Nanobody design against a Providencia excisionase

The starting design is a nanobody that sits against a mostly helical face of a Providencia excisionase, using all three CDRs and a little framework. Every structure and binding outcome here is a computational prediction, and none comes from an assay.

Target sequence: MTLDNAYMTTKDVCEHLRISSRTLDRRRKRAVLPFPEPDCSYQGSENRWFKYKVLEWQTKDSELSKASRK

Starting nanobody: QVQLVETGGGLVQAGGSLRLSCAASGNTSGIIMMGWYRQAPGKQRELVAAINSQGLTAYADSVQGRFTISRDNAKNAVYLQMNSLTPEDTAVYFCNADSLLRGRRPEFKDYWGQGTQVTVSS

Folding the sequences together gives this model.
Amino acid sequence: MTLDNAYMTTKDVCEHLRISSRTLDRRRKRAVLPFPEPDCSYQGSENRWFKYKVLEWQTKDSELSKASRK
Amino acid sequence: QVQLVETGGGLVQAGGSLRLSCAASGNTSGIIMMGWYRQAPGKQRELVAAINSQGLTAYADSVQGRFTISRDNAKNAVYLQMNSLTPEDTAVYFCNADSLLRGRRPEFKDYWGQGTQVTVSS
């Protein structure tokens, strides 16, 4: 697996979304639109997500929040 | 309710370039993200590139630096500029649009084009 700008670590995700790692954990366990599972996760190594999955989730989460506001 | 039409596929020699286009029509106001996927025979469909309504992009590792996705909001179209093509890029390329369907229970719905063949010869 080639590691480059196409992957985001937990730190990268938290910085990108401007949330804490604890908040990210809650989003991963959320029943409605959970944050996606990592694309690369080995015992003893950092979780990594394809940037596309983070972008897709971020976009959907933002749009759902707008749709639910009064 | 959304129709997607891909154009620009074809046969090209290795090292060459192609530009794919995808135009969306129908009820396009709910589209939040568009992108390109590809599928080679015997392989799973994989993401190539995606772009959201704010212009943020993401690319597969295998195409980073060679492919560029862009969007024309006025035309509800996305484009994929493919440079430095290799035989491993040979696949059917599908346009995808993801929409938020508003209503009593908002939901997301994917729409897919019929695909366009890209063949890269050595």
């Amino acid at each position: 697996m080639t590691l480059d700008n196409a992957y985001m670590t937990t730190k990268d995700v938290c910085e990108h979304l401007r949330i804490s790692s604890r908040t990210l954990d809650r989003r991963r366990k959320r029943a409605v639109l959970p944050f996606p599972e990592p694309d690369c996760s080995y015992q003893g190594s950092e979780n990594r997500w394809f940037k596309y999955k983070v972008l897709e989730w971020q976009t959907k989460d933002s749009e759902l929040s707008k749709a639910s506001r009064k | 309710q959304v129709q997607l039409v891909e154009t620009g596929g074809g046969l090209v020699q290795a090292g060459g370039s192609l530009r794919l286009s995808c135009a969306a029509s129908g009820n396009t106001s709910g589209i939040i993200m568009m992108g390109w996927y590809r599928q080679a025979p015997g392989k799973q469909r994989e993401l190539v590139a995606a772009i959201n309504s704010q212009g943020l992009t993401a690319y597969a590792d295998s195409v980073q630096g060679r492919f560029t996705i862009s969007r024309d909001n006025a035309k509800n179209a996305v484009y994929l500029q493919m440079n430095s093509l290799t035989p491993e890029d040979t696949a059917v390329y599908f346009c995808n649009a993801d929409s938020l369907l508003r209503g009593r229970r908002p939901e997301f719905k994917d729409y897919w084009g019929q695909g366009t063949q890209v063949t890269v010869s050595s």

Numbering runs sequentially along each chain, not by an antibody scheme. In CDR1, Ile32 rests on target Thr59, Lys60 and Glu63, and Met33 on target Leu55 and Glu56. CDR2 Asn52 hydrogen bonds to target Thr59, while Ala58 and framework Leu47 meet target Tyr52. In CDR3, Asp98 pairs with target Lys60, Leu100 touches target Glu63, and Phe108 lies on target Lys60 and Leu64. All replacements are in the binder, and each round is compared with the running best.

Round 1 makes Asn52Tyr and Phe108Met, and predicted affinity falls steeply. No reliable pose emerges, so there are no new contacts to examine. The replacements remove an amide that bonded to target Thr59 and a ring that covered target Lys60 and Leu64, and either could be responsible.

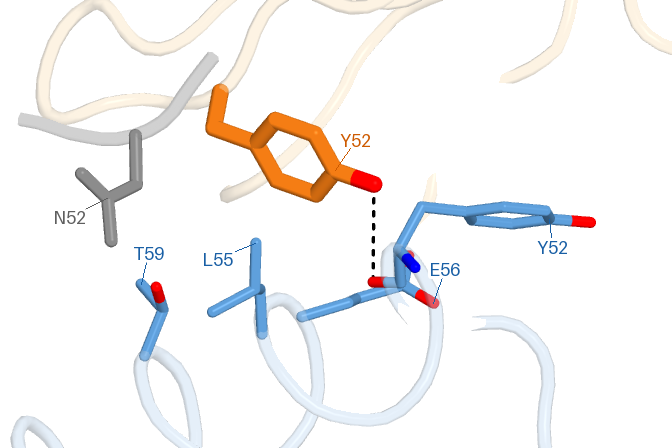
Asn52Tyr near target Tyr52, Leu55, Glu56 and Thr59, with the old side chain gray, the new one orange and target residues blue. Here and below, any dashes link polar atoms that lie close in one sampled model; the discussion ignores those that don't recur across predictions.

Round 2 makes Asp98Ile, which is computed to be strongly favorable. The aspartate formed a salt bridge with target Lys60 but also sat near the like charge of target Glu56. Isoleucine packs against both. Relieving repulsion and covering the hydrocarbon parts of these side chains is probably worth more than the salt bridge. This becomes the running best.

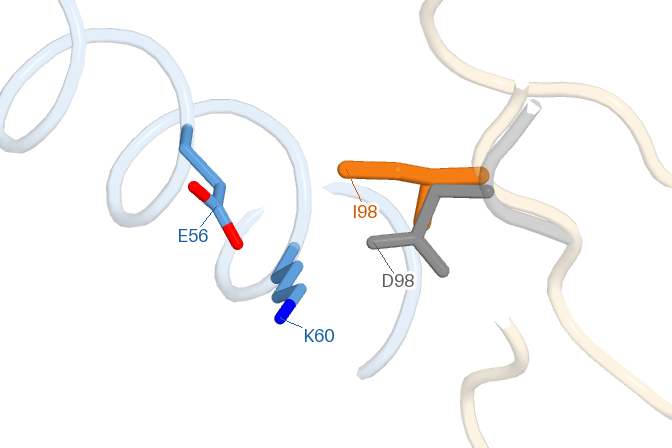
Asp98Ile with target Glu56 and Lys60.

In round 3, Phe108Asp greatly reduces predicted binding. The aspartate gains a salt bridge to target Lys60, but gives up the ring's contact with target Leu64 and approaches target Glu56. Again, an acid that reaches the lysine seems to pay for the neighboring glutamate.

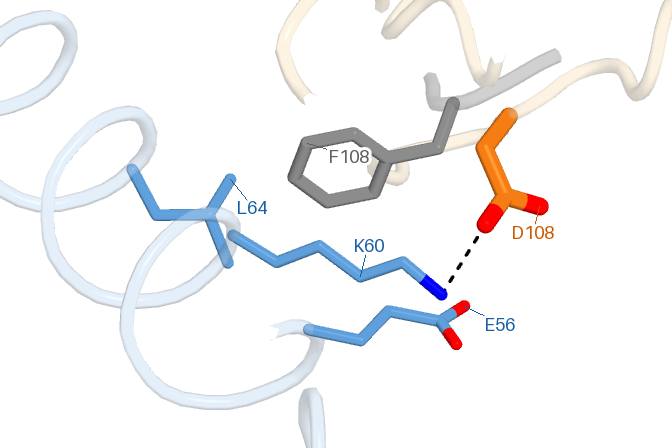
Phe108Asp with target Glu56, Lys60 and Leu64.

Round 4 tries Tyr59Glu in CDR2, and predicted binding is essentially unchanged. The tyrosine only grazed target Ala6 and the glutamate makes no lasting contact, so little appears to be at stake. Tyrosine stays.

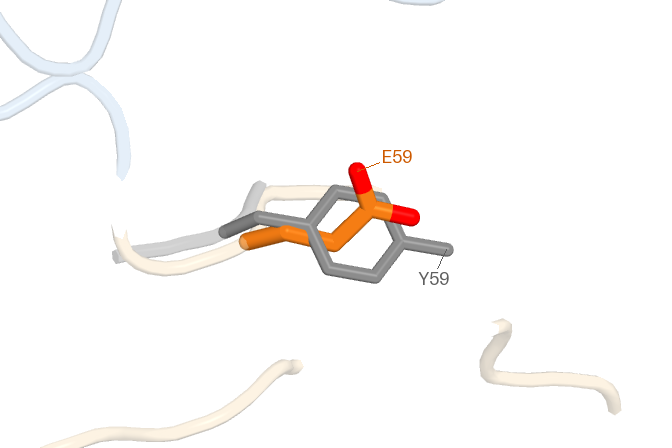
Tyr59Glu, with no target residue near enough to be drawn.

Round 5 pairs Asn52Ile with Pro106Tyr, and the predicted effect is negative. Isoleucine cannot hydrogen bond to target Thr59 and hardly reaches it. The CDR3 tyrosine trades proline's faint contact with target Leu64 for packing on target Ala67, while binder Leu100 leaves target Glu63. The losses apparently outweigh the gains.

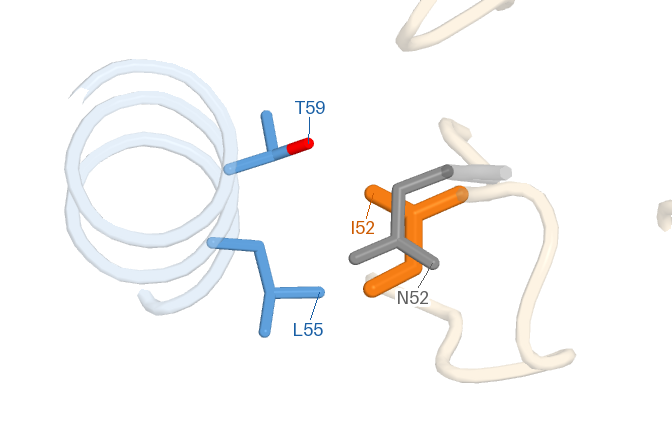
Asn52Ile with target Leu55 and Thr59.

Round 6 combines Ile32Leu and Ala58Leu, and the result is far inferior by the score. The complex has no dependable pose. Alanine already touched target Lys51 and Tyr52, so leucine may not fit there, but reshaping Ile32 could equally disturb its hold on target Thr59, Lys60 and Glu63.

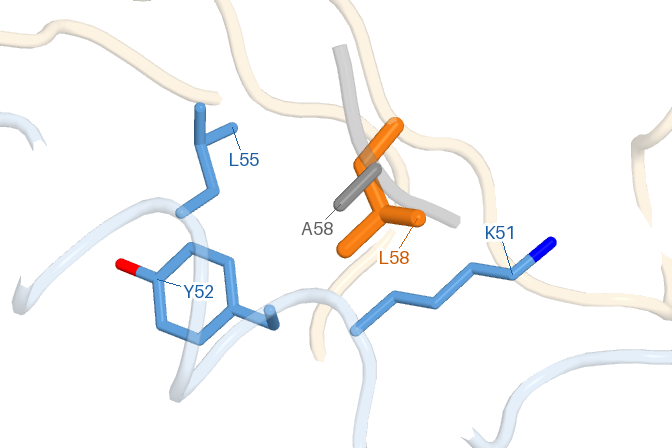
Ala58Leu with target Lys51, Tyr52 and Leu55.

With Ile98Val and Leu100Trp in round 7, predicted affinity falls. Valine, one carbon shorter, only brushes target Glu56 and Lys60. Tryptophan keeps target Glu63 and adds target Leu64. Looser packing at binder position 98 is a plausible cause, although the tryptophan may contribute.

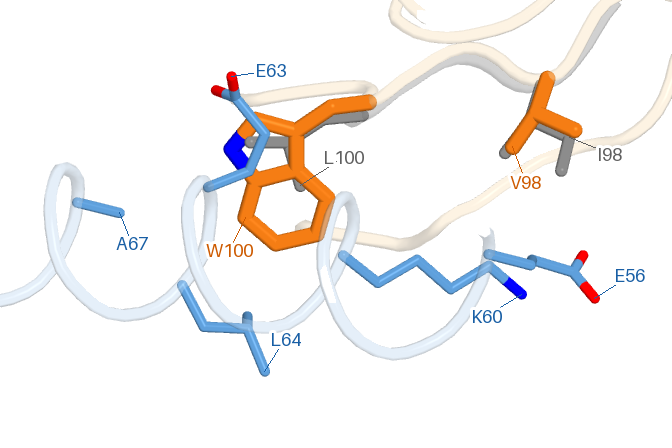
Leu100Trp and Ile98Val with target Glu56, Lys60, Glu63, Leu64 and Ala67.

Round 8 makes Asn52Met and Ser53Val, leaving predicted binding about the same. Methionine exchanges the hydrogen bond for packing across target Tyr52, Leu55 and Thr59, and binder Gln54 now bonds to that threonine. Valine sits closer to target Glu63 than serine did. Lost packing by binder Met33, Ala58 and Ile98 may cancel these gains, and neither replacement is kept.

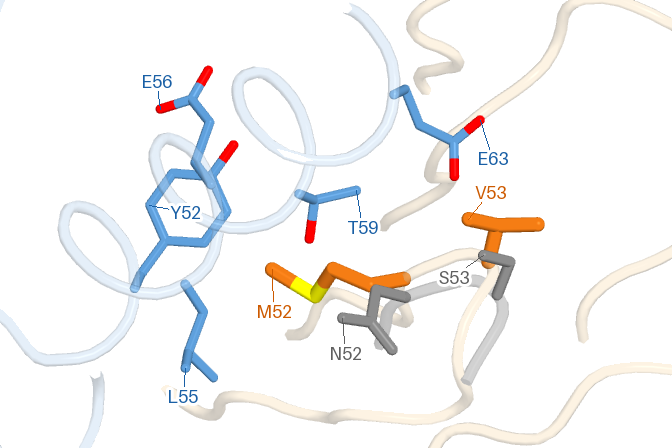
Asn52Met and Ser53Val with target Tyr52, Leu55, Glu56, Thr59 and Glu63.

Round 9 makes Met33Ile and Gln54Tyr, and predicted binding is improved. Isoleucine keeps target Glu56 and shifts from target Leu55 to Thr59. Glutamine had no stable contact, whereas the CDR2 tyrosine packs on target Ser62 and hydrogen bonds to it and to target Glu63. That added reach is an appealing explanation, but the two replacements are not tested separately. Both join the running best.

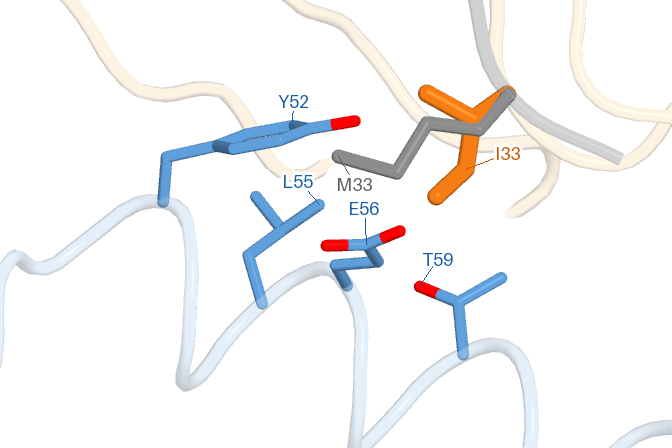
Met33Ile with target Tyr52, Leu55, Glu56 and Thr59.

In round 10, Ile33Leu with Ile98Glu is computed to be strongly unfavorable. Leucine moves from target Thr59 toward Tyr52. Glutamate restores the salt bridge to target Lys60, along with the likely repulsion from target Glu56 that aspartate faced.

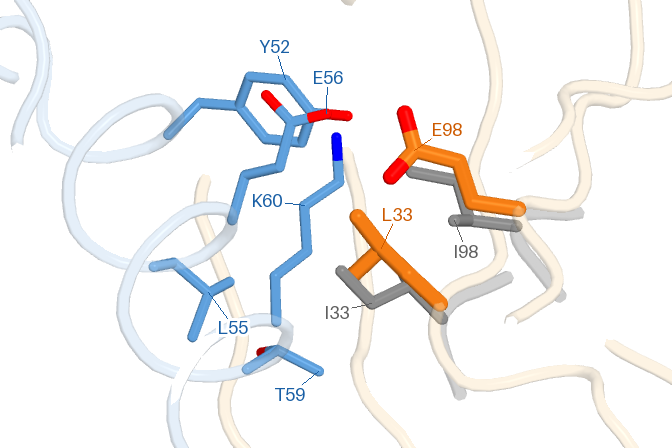
Ile33Leu and Ile98Glu with target Tyr52, Leu55, Glu56, Thr59 and Lys60.

Round 11 brings Ala50Met and Asn52Leu, with a negative predicted effect. Methionine extends alanine's contact with target Tyr52 to Glu56. Leucine keeps the contact asparagine now has with target Leu55 but loses target Thr59. Binder Tyr54 also loses its bonds to target Ser62 and Glu63, suggesting that the added bulk shifts CDR2.

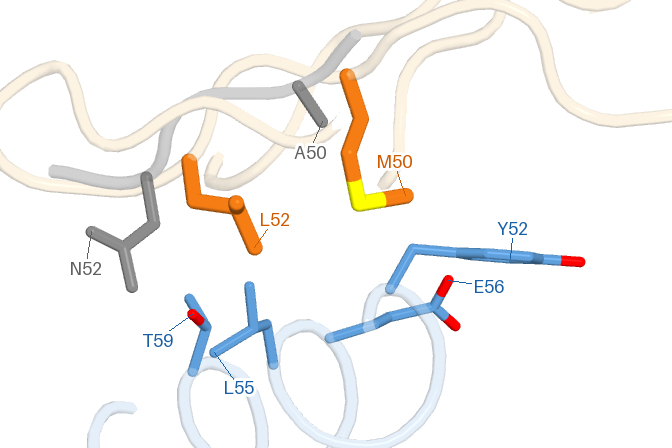
Asn52Leu and Ala50Met with target Tyr52, Leu55, Glu56 and Thr59.

Round 12 makes Ile33Val and Arg102Gly, and predicted affinity falls sharply. Valine holds target Thr59 but no longer reaches Glu56. Glycine removes a salt bridge to target Glu63 and may loosen CDR3, while binder Ala50 leaves target Tyr52. Either replacement could account for much of the drop.

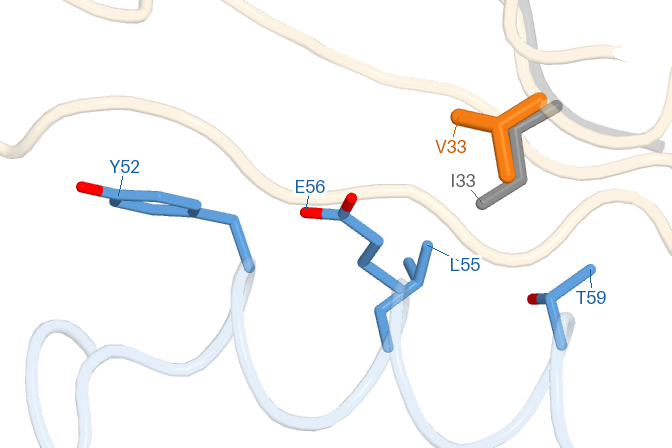
Ile33Val with target Tyr52, Leu55, Glu56 and Thr59.

Asn52Gln, alone in round 13, reduces predicted binding by a large margin. Glutamine still hydrogen bonds to target Thr59 but loses target Leu55. Binder Tyr54 loses its bonds to target Ser62 and Glu63, and Ala50 its contact with target Tyr52. The longer amide probably keeps its own bond at the expense of its neighbors' positions.

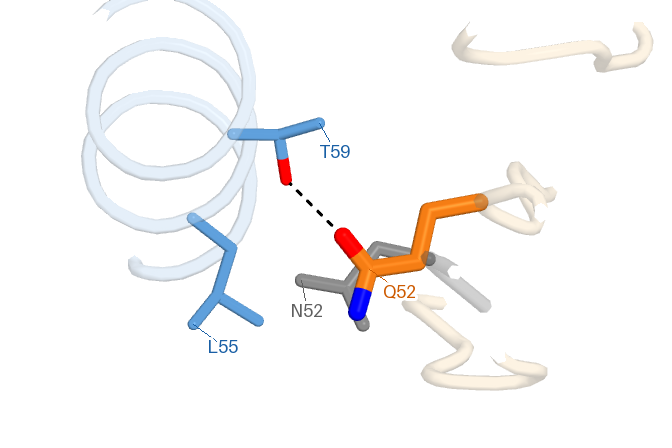
Asn52Gln with target Leu55 and Thr59.

Round 14 tests Asn52Ser with Leu56Phe, a pair that is inferior by the score. Serine touches target Leu55 and Thr59 without the hydrogen bond. Phenylalanine packs on target His16 and Leu55, where leucine only skimmed target Leu55 and Gln58. Binder Tyr54 loses its bond to target Ser62, so the extra packing may come with a less suitable loop position.

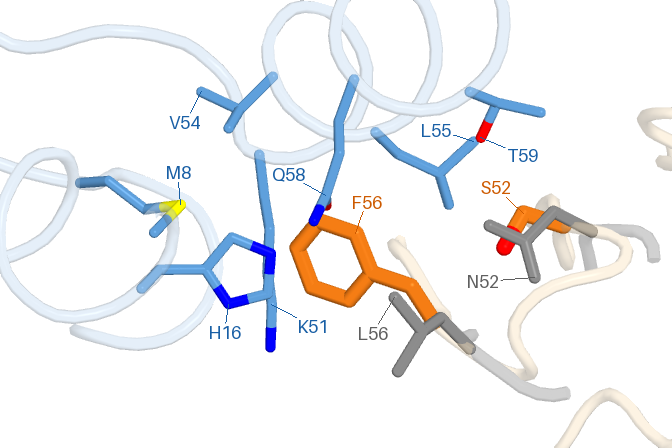
Leu56Phe and Asn52Ser with target residues including His16, Leu55, Gln58 and Thr59.

Round 15 combines Asn52Leu and Ile98Glu, and predicted affinity falls. Leucine packs on target Leu55 and Thr59 but cannot hydrogen bond, and binder Tyr54 loses its bond to target Glu63. Glutamate again pairs with target Lys60 while crowding Glu56. Both replacements plausibly contribute.

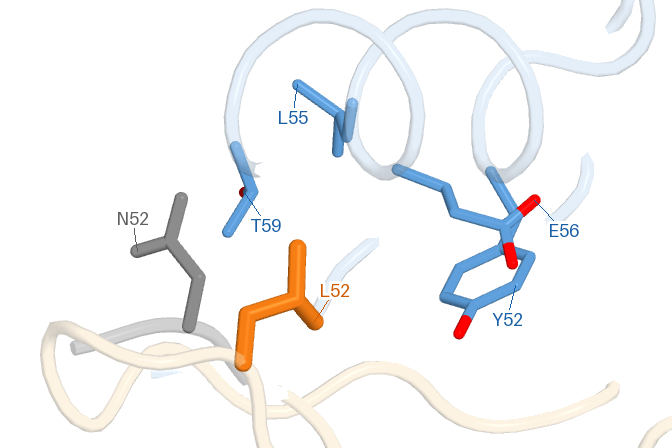
Asn52Leu with target Tyr52, Leu55, Glu56 and Thr59.

For Ser53Leu and Leu56Met in round 16, the predicted effect is positive. Leucine packs against target Glu63, which serine scarcely reached, and methionine settles on target Gln58. Binder Leu100 also gains target Leu64. Firming up marginal contacts while preserving the others probably explains the gain, and both replacements enter the running best.

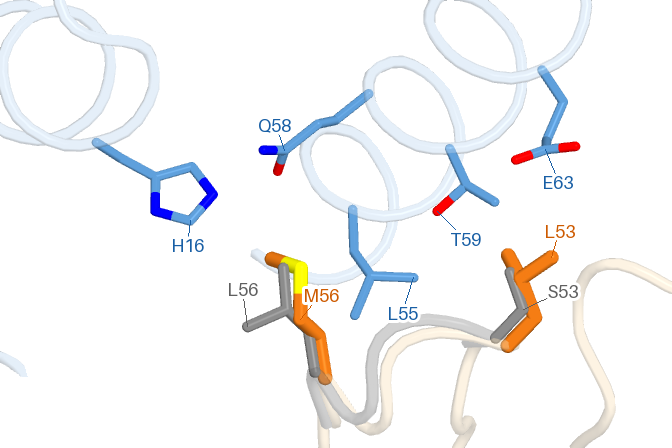
Leu56Met and Ser53Leu with target His16, Leu55, Gln58, Thr59 and Glu63.

Round 17 makes Asn52Thr, and predicted binding stays about level. Threonine loses the hydrogen bond and only lightly touches target Leu55 and Thr59, and binder Tyr54 loses a bond it has acquired to target Lys66. New packing by binder Ile33, Tyr54 and Met56 may compensate. Asparagine is retained, though its hydrogen bond looks dispensable here.

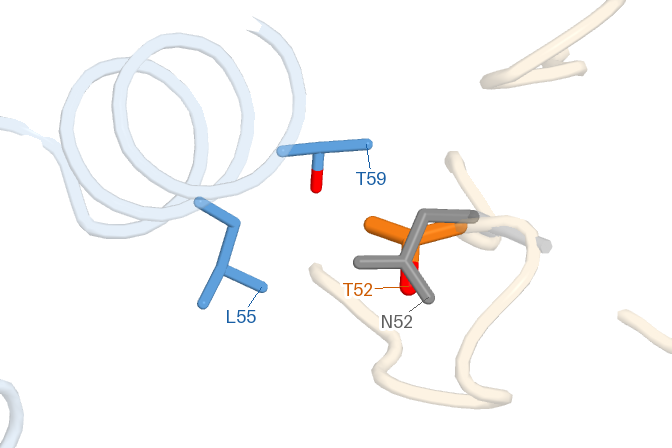
Asn52Thr with target Leu55 and Thr59.

Round 18 pairs Asn52Thr with Thr57Lys, and predicted binding is effectively unchanged. Thr52 packs on target Thr59 without bonding, and its neighbors adjust as before. Binder position 57 goes from slight contact with target Lys51 and Leu55 to a backbone hydrogen bond with Lys51, which does not use the new side chain. Neither replacement is kept.

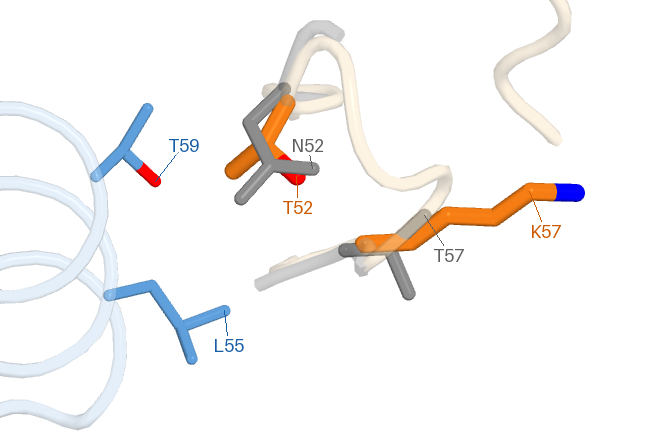
Asn52Thr and Thr57Lys with target Leu55 and Thr59.

The overall best is the round 16 design, carrying Met33Ile, Ser53Leu, Gln54Tyr, Leu56Met and Asp98Ile. It is far superior to the start by the score, and its predicted interface is of moderate confidence.

Final nanobody: QVQLVETGGGLVQAGGSLRLSCAASGNTSGIIIMGWYRQAPGKQRELVAAINLYGMTAYADSVQGRFTISRDNAKNAVYLQMNSLTPEDTAVYFCNAISLLRGRRPEFKDYWGQGTQVTVSS

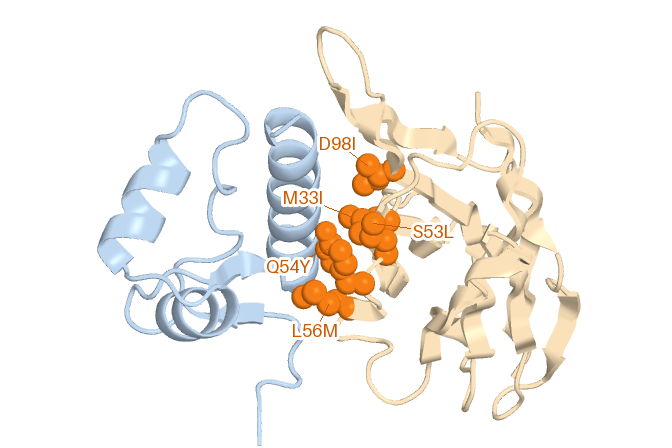
The whole final complex, with the target pale blue, the binder pale orange and side chains that differ from the start as orange spheres.

The predictions favor a binder that covers the target helix from Lys51 to Ala67 with well-fitted, mostly nonpolar side chains, even over charged residues. The clearest preference is for isoleucine at binder position 98, across target Glu56 and Lys60. Around it, Ile32 and Ile33 meet target Thr59, Leu100 and Phe108 cover target Leu64, and Leu47, Ala50 and Ala58 meet target Tyr52. In CDR2, the favored combination has Leu53 on target Glu63, Met56 on target Gln58, and Tyr54 hydrogen bonding to target Ser62, Glu63 and Lys66. Binder position 52 suits asparagine or threonine.

The predictions argue against acids at binder positions 98 and 108, near target Glu56, and against glutamine at 52 or other CDR2 changes that pull Tyr54 off target Ser62 or Glu63. Shortening Ile33 or Ile98, enlarging Ala50 or Ala58, and removing the Arg102 side chain also look risky, though those changes appear only in pairs.